The starting design is a 69-residue minibinder that lays two helices against a flavodoxin from Aerococcaceae.

Target sequence: MAEALIIFASLTGNTEEMADIVANRLEEKGITTDVLEVSQAEAEDFLDYDACLIGSYTYGVDGILPDEMLDFYDDLVQLDLSGKVFGVFGSGDTYYEYFCAAVDHFEKAFLSIGAKPGGATCKINLNAEEEDIQKLYALADGIASHIEA

Starting design: NMSEREKIQRAIKALKDLVSDTEKEIAIFKKELKNSSSPEERKKLKKDIEQLEDFKERLEERIKAKEAQ

Predicted starting complex, target first:
């Protein structure tokens, strides 16, 4: 039985809602999915799962990464996740030049430690709308497909 | 299986990449500040630049600590 872990940081609830959307879709595909807020998780938790997902926000004052994600990021880049499938999603504000910078850094981190992408990284402006939900579904479906392959 | 030294060097490289991107964002905001005549926009840009500089300093301190290991 394939298992997935989603670790997220959320400031306004938008990224938490996205994590729930992705988790529900993975469960529909038969993948048991755990969802943890970053303060309740360690990067090493990913080692026990087949699919590793990160949801992060990038809003104004947090610049490139949310402050609460820095220790987690540092630990993550020291892992070996070869053989795992990853997914990254998150929210930002298109008002800022560096829209969703955190998700780009987490995508690069996953690639650097041997994990393969399950689908395209989802960058969502503010809260998820119908088109955004379809992107999150596509990510979840891609992860399920890679695990089954 | 990575050695402890290899893990630390990977983390240093990753943190330096964050510094580089933070520096790029600071430069963009400083350019916008030069071109802005709006008092409210200027105040916001100055605050955002200060916060990015603080974040960059914390990254650099973390890198220095790892280099001393």

The binder's first helix runs across target Q78, V77, Y73, H105 and Y98, with binder L18 near the middle, touching target I64, L65, Y73 and H105. On the second helix, F55 and L59 meet target I64 and L70, while R58, R62 and K66 form salt bridges with the target's acidic row of D67, D71 and D74. All structures and binding outcomes here come from computer prediction, not experiment. Each variant is compared with the parent sequence, the best design up to that point.

## Variant 1: L15F/S20A

L15F/S20A is predicted to strengthen binding. Binder L15 only grazes target L70 and D74, whereas the larger phenylalanine rests against Y73 and D74. Position 20 has no lasting contact either way, so better filling at 15 is the likelier explanation, although alanine may also favor the helix. Both changes enter the parent sequence.

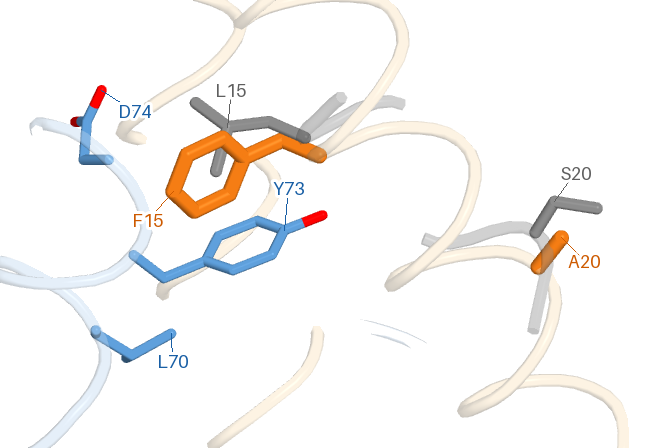
L15F/S20A beside target L70, Y73 and D74, with old side chains in gray, new ones in orange and target residues in blue. Here and below, any dashes link polar atoms that lie close in one sampled model; the text counts only contacts that most of the models share.

## Variant 2: R10K/K66Y

With R10K/K66Y, predicted affinity decreases sharply. Binder R10 hydrogen-bonds to the backbone of target V77 and L79 and touches I113; lysine, lacking arginine's broad hydrogen-bonding head, bonds to the S112 backbone instead. Binder Y66 trades a salt bridge with target D74 for hydrogen bonds to D74 and Q78. Either exchange could be costly, and neither is kept.

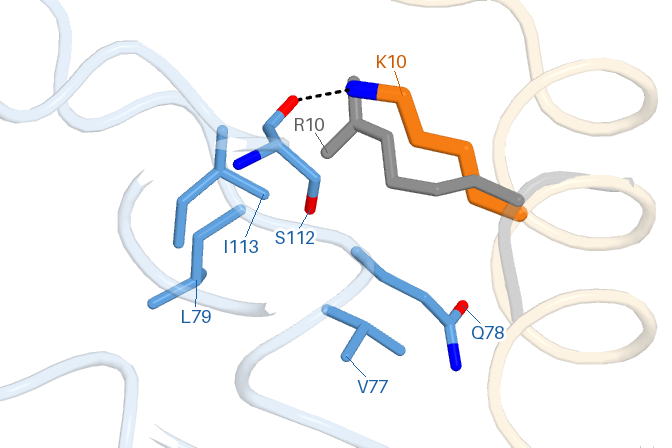
R10K with target V77, L79, S112 and I113.

## Variant 3: A11M/L18Y/K24M/K66L

A11M/L18Y/K24M/K66L is predicted to weaken binding greatly. The variant cannot be placed reliably, so only the old contacts offer clues. Binder A11 sits against target Q78, where methionine may not fit, and leucine cannot reproduce binder K66's salt bridge to target D74. The changes at 18, beside target Y73, and 24, beside Y98, further blur the cause.

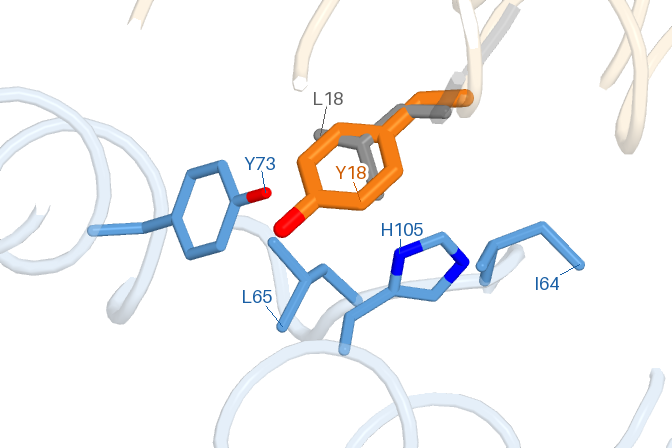
L18Y, laid onto the parent's pose, with target L65, Y73 and H105.

## Variant 4: F15K/D21L

For F15K/D21L, predicted affinity falls steeply. Again no dependable pose emerges. Lysine replaces the ring lying against target Y73 and D74, and leucine cannot make the hydrogen bond that binder D21 forms with target H105. Their separate effects are unresolved.

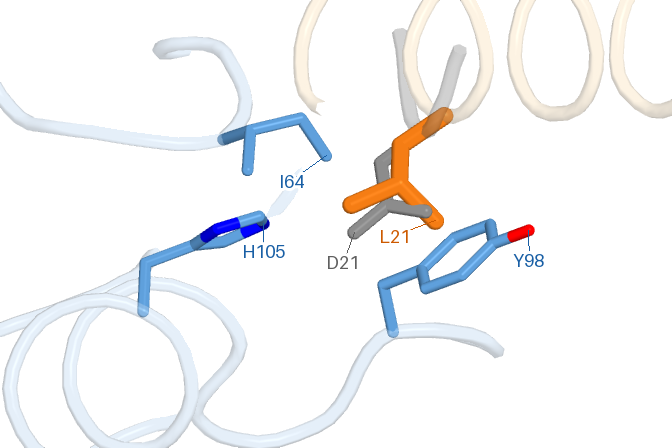
D21L, superimposed on the parent's pose, with target I64, Y98 and H105.

## Variant 5: L18F/R62K

L18F/R62K increases predicted affinity. Binder F18 touches the same target residues as leucine, L65, Y73 and H105, but its ring may fill this partly aromatic site better. Binder K62 preserves the salt bridges to target D71 and D74 and also leans on D74. Nearby, binder D21 gains a salt bridge with target K108. Both changes are carried forward, with the credit undivided.

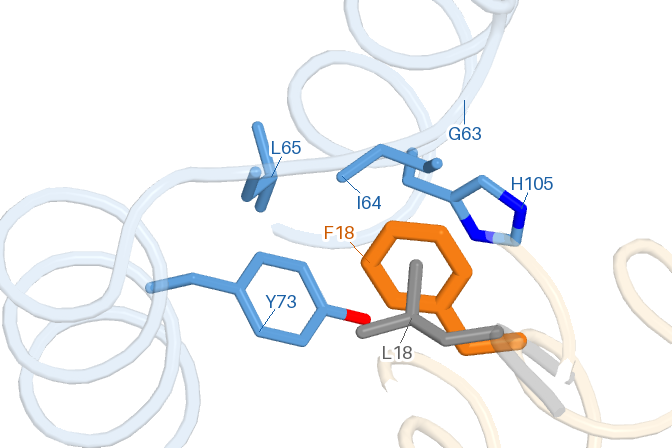
L18F among target L65, Y73 and H105.

## Variant 6: N1S/E32R

N1S/E32R leaves predicted affinity essentially unchanged. Binder R32 removes a like-charge encounter with target E97 and hydrogen-bonds to Y95, while S1 gives up a glancing contact with target D80. These peripheral positions seem to matter little, and the parent sequence stays.

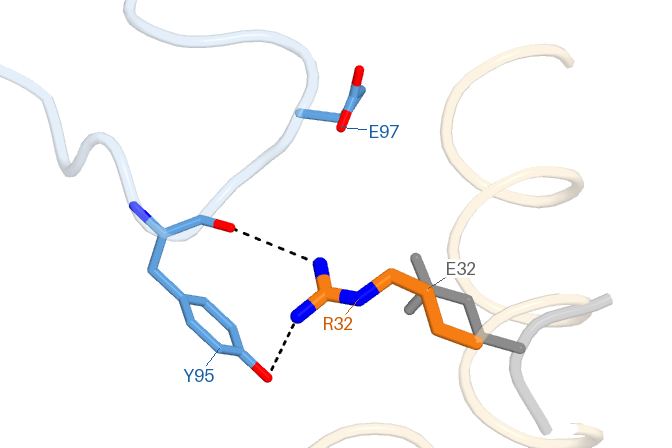
E32R near target Y95 and E97.

## Variant 7: K7R/L52I/F55E/K66A

K7R/L52I/F55E/K66A is predicted to weaken binding severely. There is no trustworthy pose to inspect. In the parent sequence, F55 covers target I64, L65 and L70, a hydrophobic patch where glutamate would probably be hard to bury. K66A also removes a salt bridge to target D74. The changes at 7, near target Q78, and 52, against V61 and I64, are chemically milder.

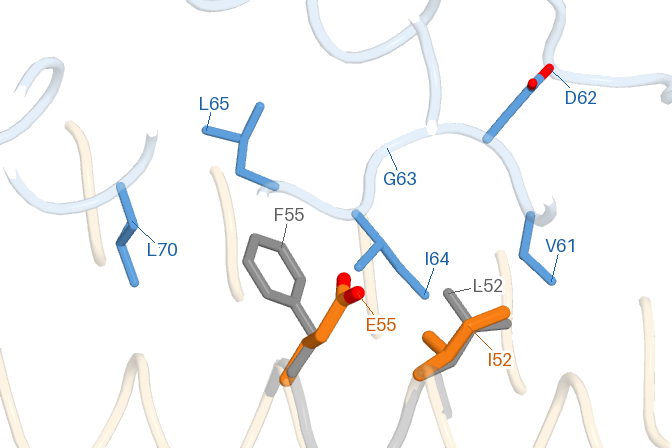
F55E and L52I, overlaid on the parent's pose, with target V61, I64, L65 and L70.

## Variant 8: K7L/F18H/E25N/K62Y

Predicted affinity drops substantially with K7L/F18H/E25N/K62Y. Binder H18 hydrogen-bonds to target H105 but loses phenylalanine's contacts with L65 and Y73. Binder Y62 replaces the salt bridges to target D71 and D74 with a hydrogen bond to D71. Binder L7 meets target Q78 and N25 stays on Y98, so lost packing at 18 and lost charge at 62 are the leading suspects.

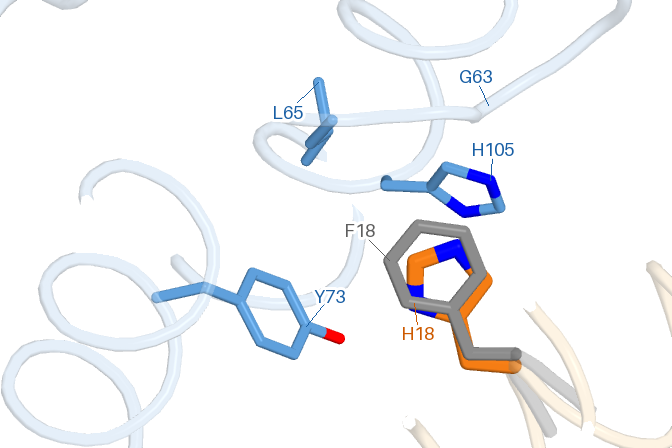
F18H with target L65, Y73 and H105.

## Variant 9: R10N/E25R/Q51D/K66H

R10N/E25R/Q51D/K66H is predicted to strengthen binding. The compact binder N10 reaches less far than arginine but hydrogen-bonds to target S112 and the V77 backbone. Binder R25 stays on target Y98 and adds a hydrogen bond to the D62 backbone, bringing positive charge to an acidic region. Binder H66 holds target D74 through a hydrogen bond in place of a salt bridge, and D51 remains marginal. Binder D17 also gains a salt bridge to target K108. The changes join the parent sequence together, with none singled out.

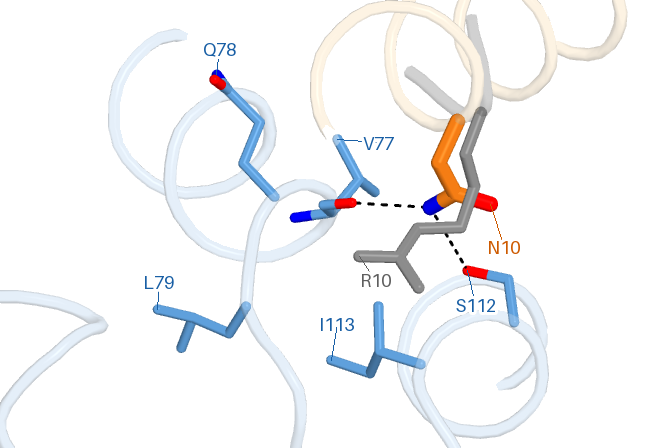
R10N with target V77, L79, S112 and I113.

## Variant 10: A11S/F15M/E32Y/R58K

With A11S/F15M/E32Y/R58K, predicted affinity decreases. Locally, little looks amiss: binder S11 adds a hydrogen bond to target D74, M15 retains the ring's partners, Y32 reaches target Y96, and K58 still pairs with target D67. However, the unchanged binder N10 loses its hydrogen bonds, suggesting a shift of the first helix that outweighs the additions.

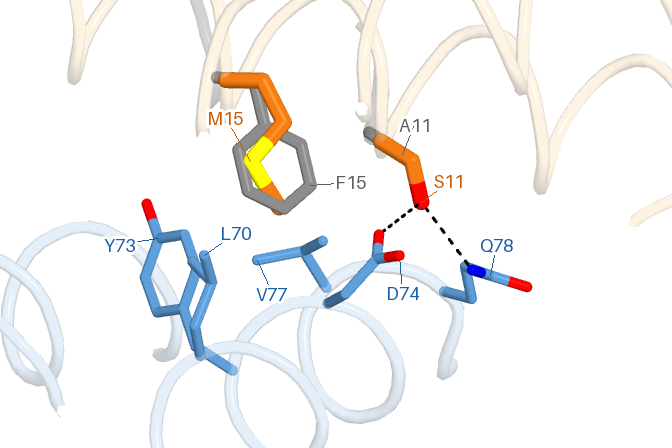
F15M and A11S beside target L70, Y73, D74 and Q78.

## Variant 11: F15Y/F55L

F15Y/F55L is predicted to weaken binding considerably. Binder Y15 hydrogen-bonds to target D74 but leaves L70, and the smaller L55 keeps target I64 while losing L65 and L70. Binder N10's hydrogen bonds also disappear. Both changes thin the coverage of target L70, which plausibly contributes.

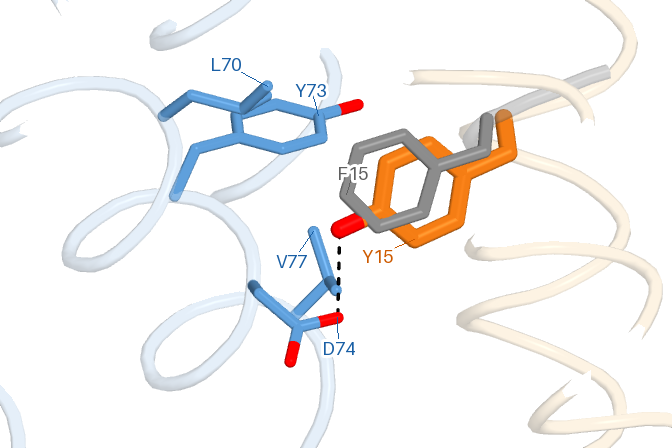
F15Y with target L70, Y73 and D74.

## Variant 12: A11E/D21S

A11E/D21S brings a large decrease in predicted affinity. Binder E11 hydrogen-bonds to target Q78 but puts negative charge beside D74. Binder S21 still bonds to target H105, yet cannot form aspartate's salt bridge with K108, and binder N10 loses its hydrogen bonds. Repulsion at one site and lost attraction at the other probably combine.

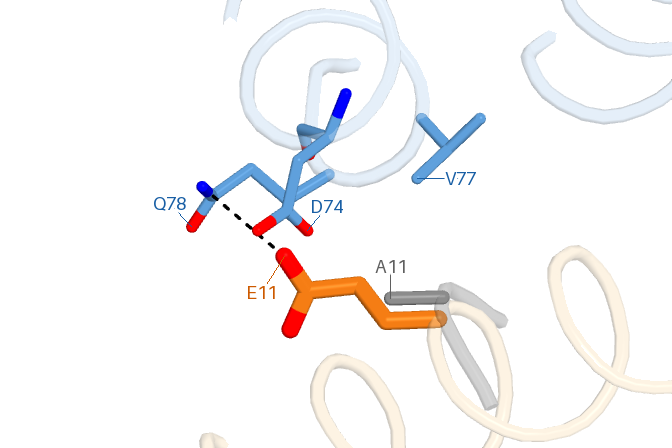
A11E beside target D74, V77 and Q78.

## Variant 13: K7H/D51M

K7H/D51M has no appreciable effect on predicted affinity. Binder H7 stays against target Q78 and adds a hydrogen bond to its backbone, while M51 reaches target G60 and V61. Meanwhile, binder K62 loses touch with target L70. The added edge contacts bring no net benefit, so the parent sequence is retained.

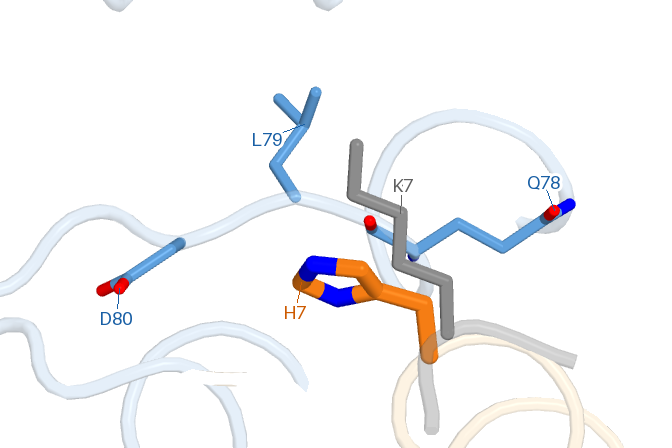
K7H near target Q78, L79 and D80.

## Variant 14: F15K/D17E/F18Y/R25E

Predicted affinity holds roughly steady with F15K/D17E/F18Y/R25E. Binder K15 gives up target L70 and Y73 but forms a salt bridge with D74. Binder Y18 keeps the ring's contacts and adds a hydrogen bond to the target G63 backbone. These gains may offset E17 losing target K108 and E25 approaching the like-charged target D62.

The parent sequence stays, but lysine at 15 and tyrosine at 18 are evidently tolerable in this setting. That directs suspicion toward D21L in variant 4 and the other changes in variant 3.

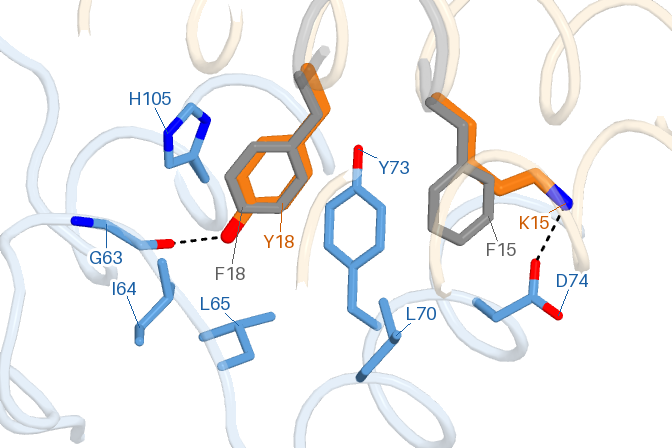
F18Y and F15K with target G63, L65, Y73, D74 and H105.

## Variant 15: N10F/D48Y

N10F/D48Y is predicted to weaken binding markedly. Binder F10 lies against target V77 and S112, but its ring cannot replace asparagine's hydrogen bonds. Binder Y48 loses aspartate's contact with target V61. Binder A11, A14 and D17 also lose contacts, as though the added bulk displaces the first helix.

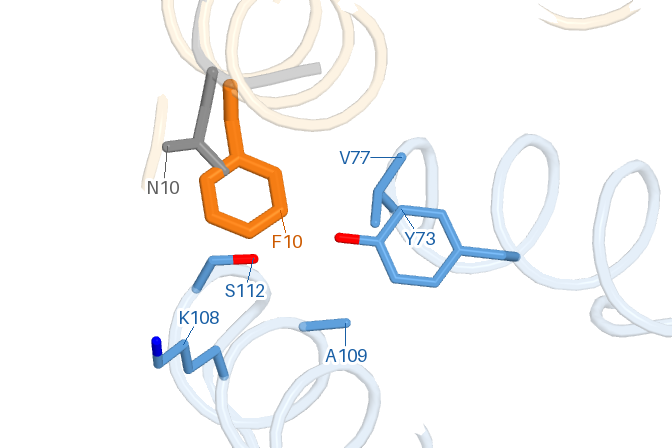
N10F, with the old binder laid onto the new pose, near target V77, K108 and S112.

## Variant 16: F15Y/D17E

Under F15Y/D17E, predicted affinity decreases greatly. As in variant 11, binder Y15 bonds to target D74 and leaves L70, while binder N10 and A11 lose their holds. Binder E17 no longer pairs with target K108. Since D17E is tolerated in variant 14, the recurring pattern points toward the tyrosine, whose hydroxyl may push the helix out of position.

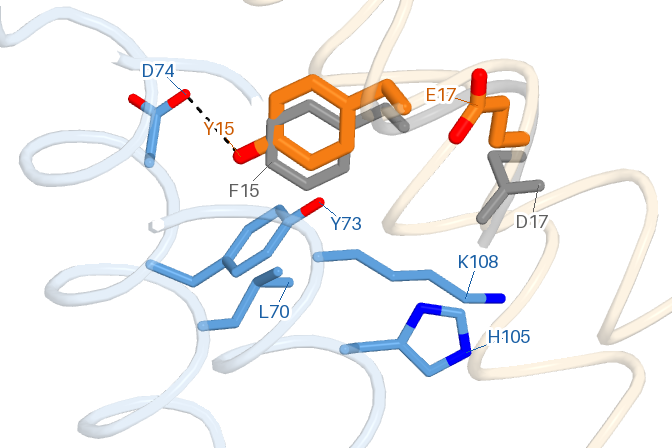
F15Y and D17E with target L70, Y73, D74 and K108.

## Variant 17: F55L/H66K

F55L/H66K is predicted to weaken binding. Binder L55 again loses target L65 and L70, retaining I64. Binder K66 restores the salt bridge to target D74 seen in earlier parent sequences, so the shrunken hydrophobic contact is the more plausible cause. Neither change is kept.

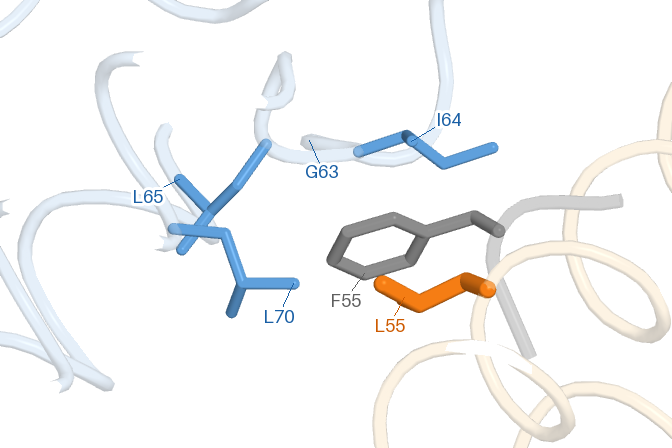
F55L against target I64, L65 and L70.

## What this target favors

The best design is variant 9, which carries R10N/L15F/L18F/S20A/E25R/Q51D/R62K/K66H. Its interface is modelled with confidence, and its predicted affinity is far higher than that of the starting design.

Final design: NMSEREKIQNAIKAFKDFVADTEKRIAIFKKELKNSSSPEERKKLKKDIEDLEDFKERLEEKIKAHEAQ

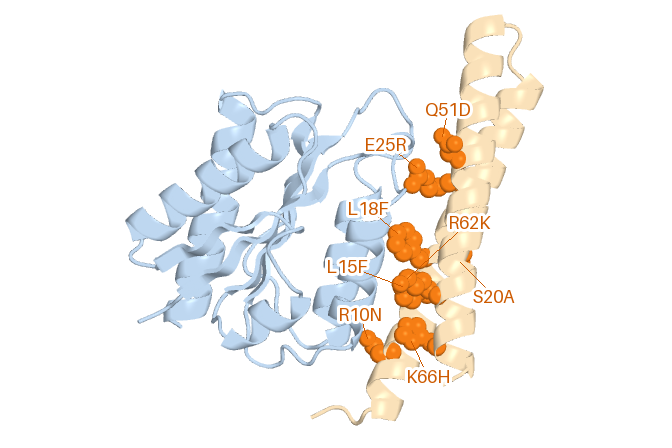
The final complex, with the target in pale blue, the binder in pale orange and side chains that differ from the start as orange spheres.

The predictions favor phenylalanines at binder positions 15, 18 and 55, covering target I64, L65, L70, Y73 and H105. Tyrosine at 18 and lysine at 15 are tolerated in one combination. Beside this core, they favor a small alanine at 11 and an asparagine at 10 that can hydrogen-bond to target V77 and S112.

Around the core, the preferred charges complement the target. Binder R58 and K62 meet the acidic row of D67, D71 and D74, with H66 bonding to D74 and R25 to the D62 backbone. Binder D21 pairs with target H105 and K108, supported by D17. Extra contacts from binder positions 7, 32 and 51 show no clear benefit.

The predictions argue against tyrosine at 15, histidine at 18, a smaller or charged residue at 55, a bulky ring at 10, an acid near target D74, and replacing binder D21 or neutralizing K62. Because every variant combines changes, these preferences remain inferences. Across them, a new hydrogen bond seldom appears to repay lost packing in the core.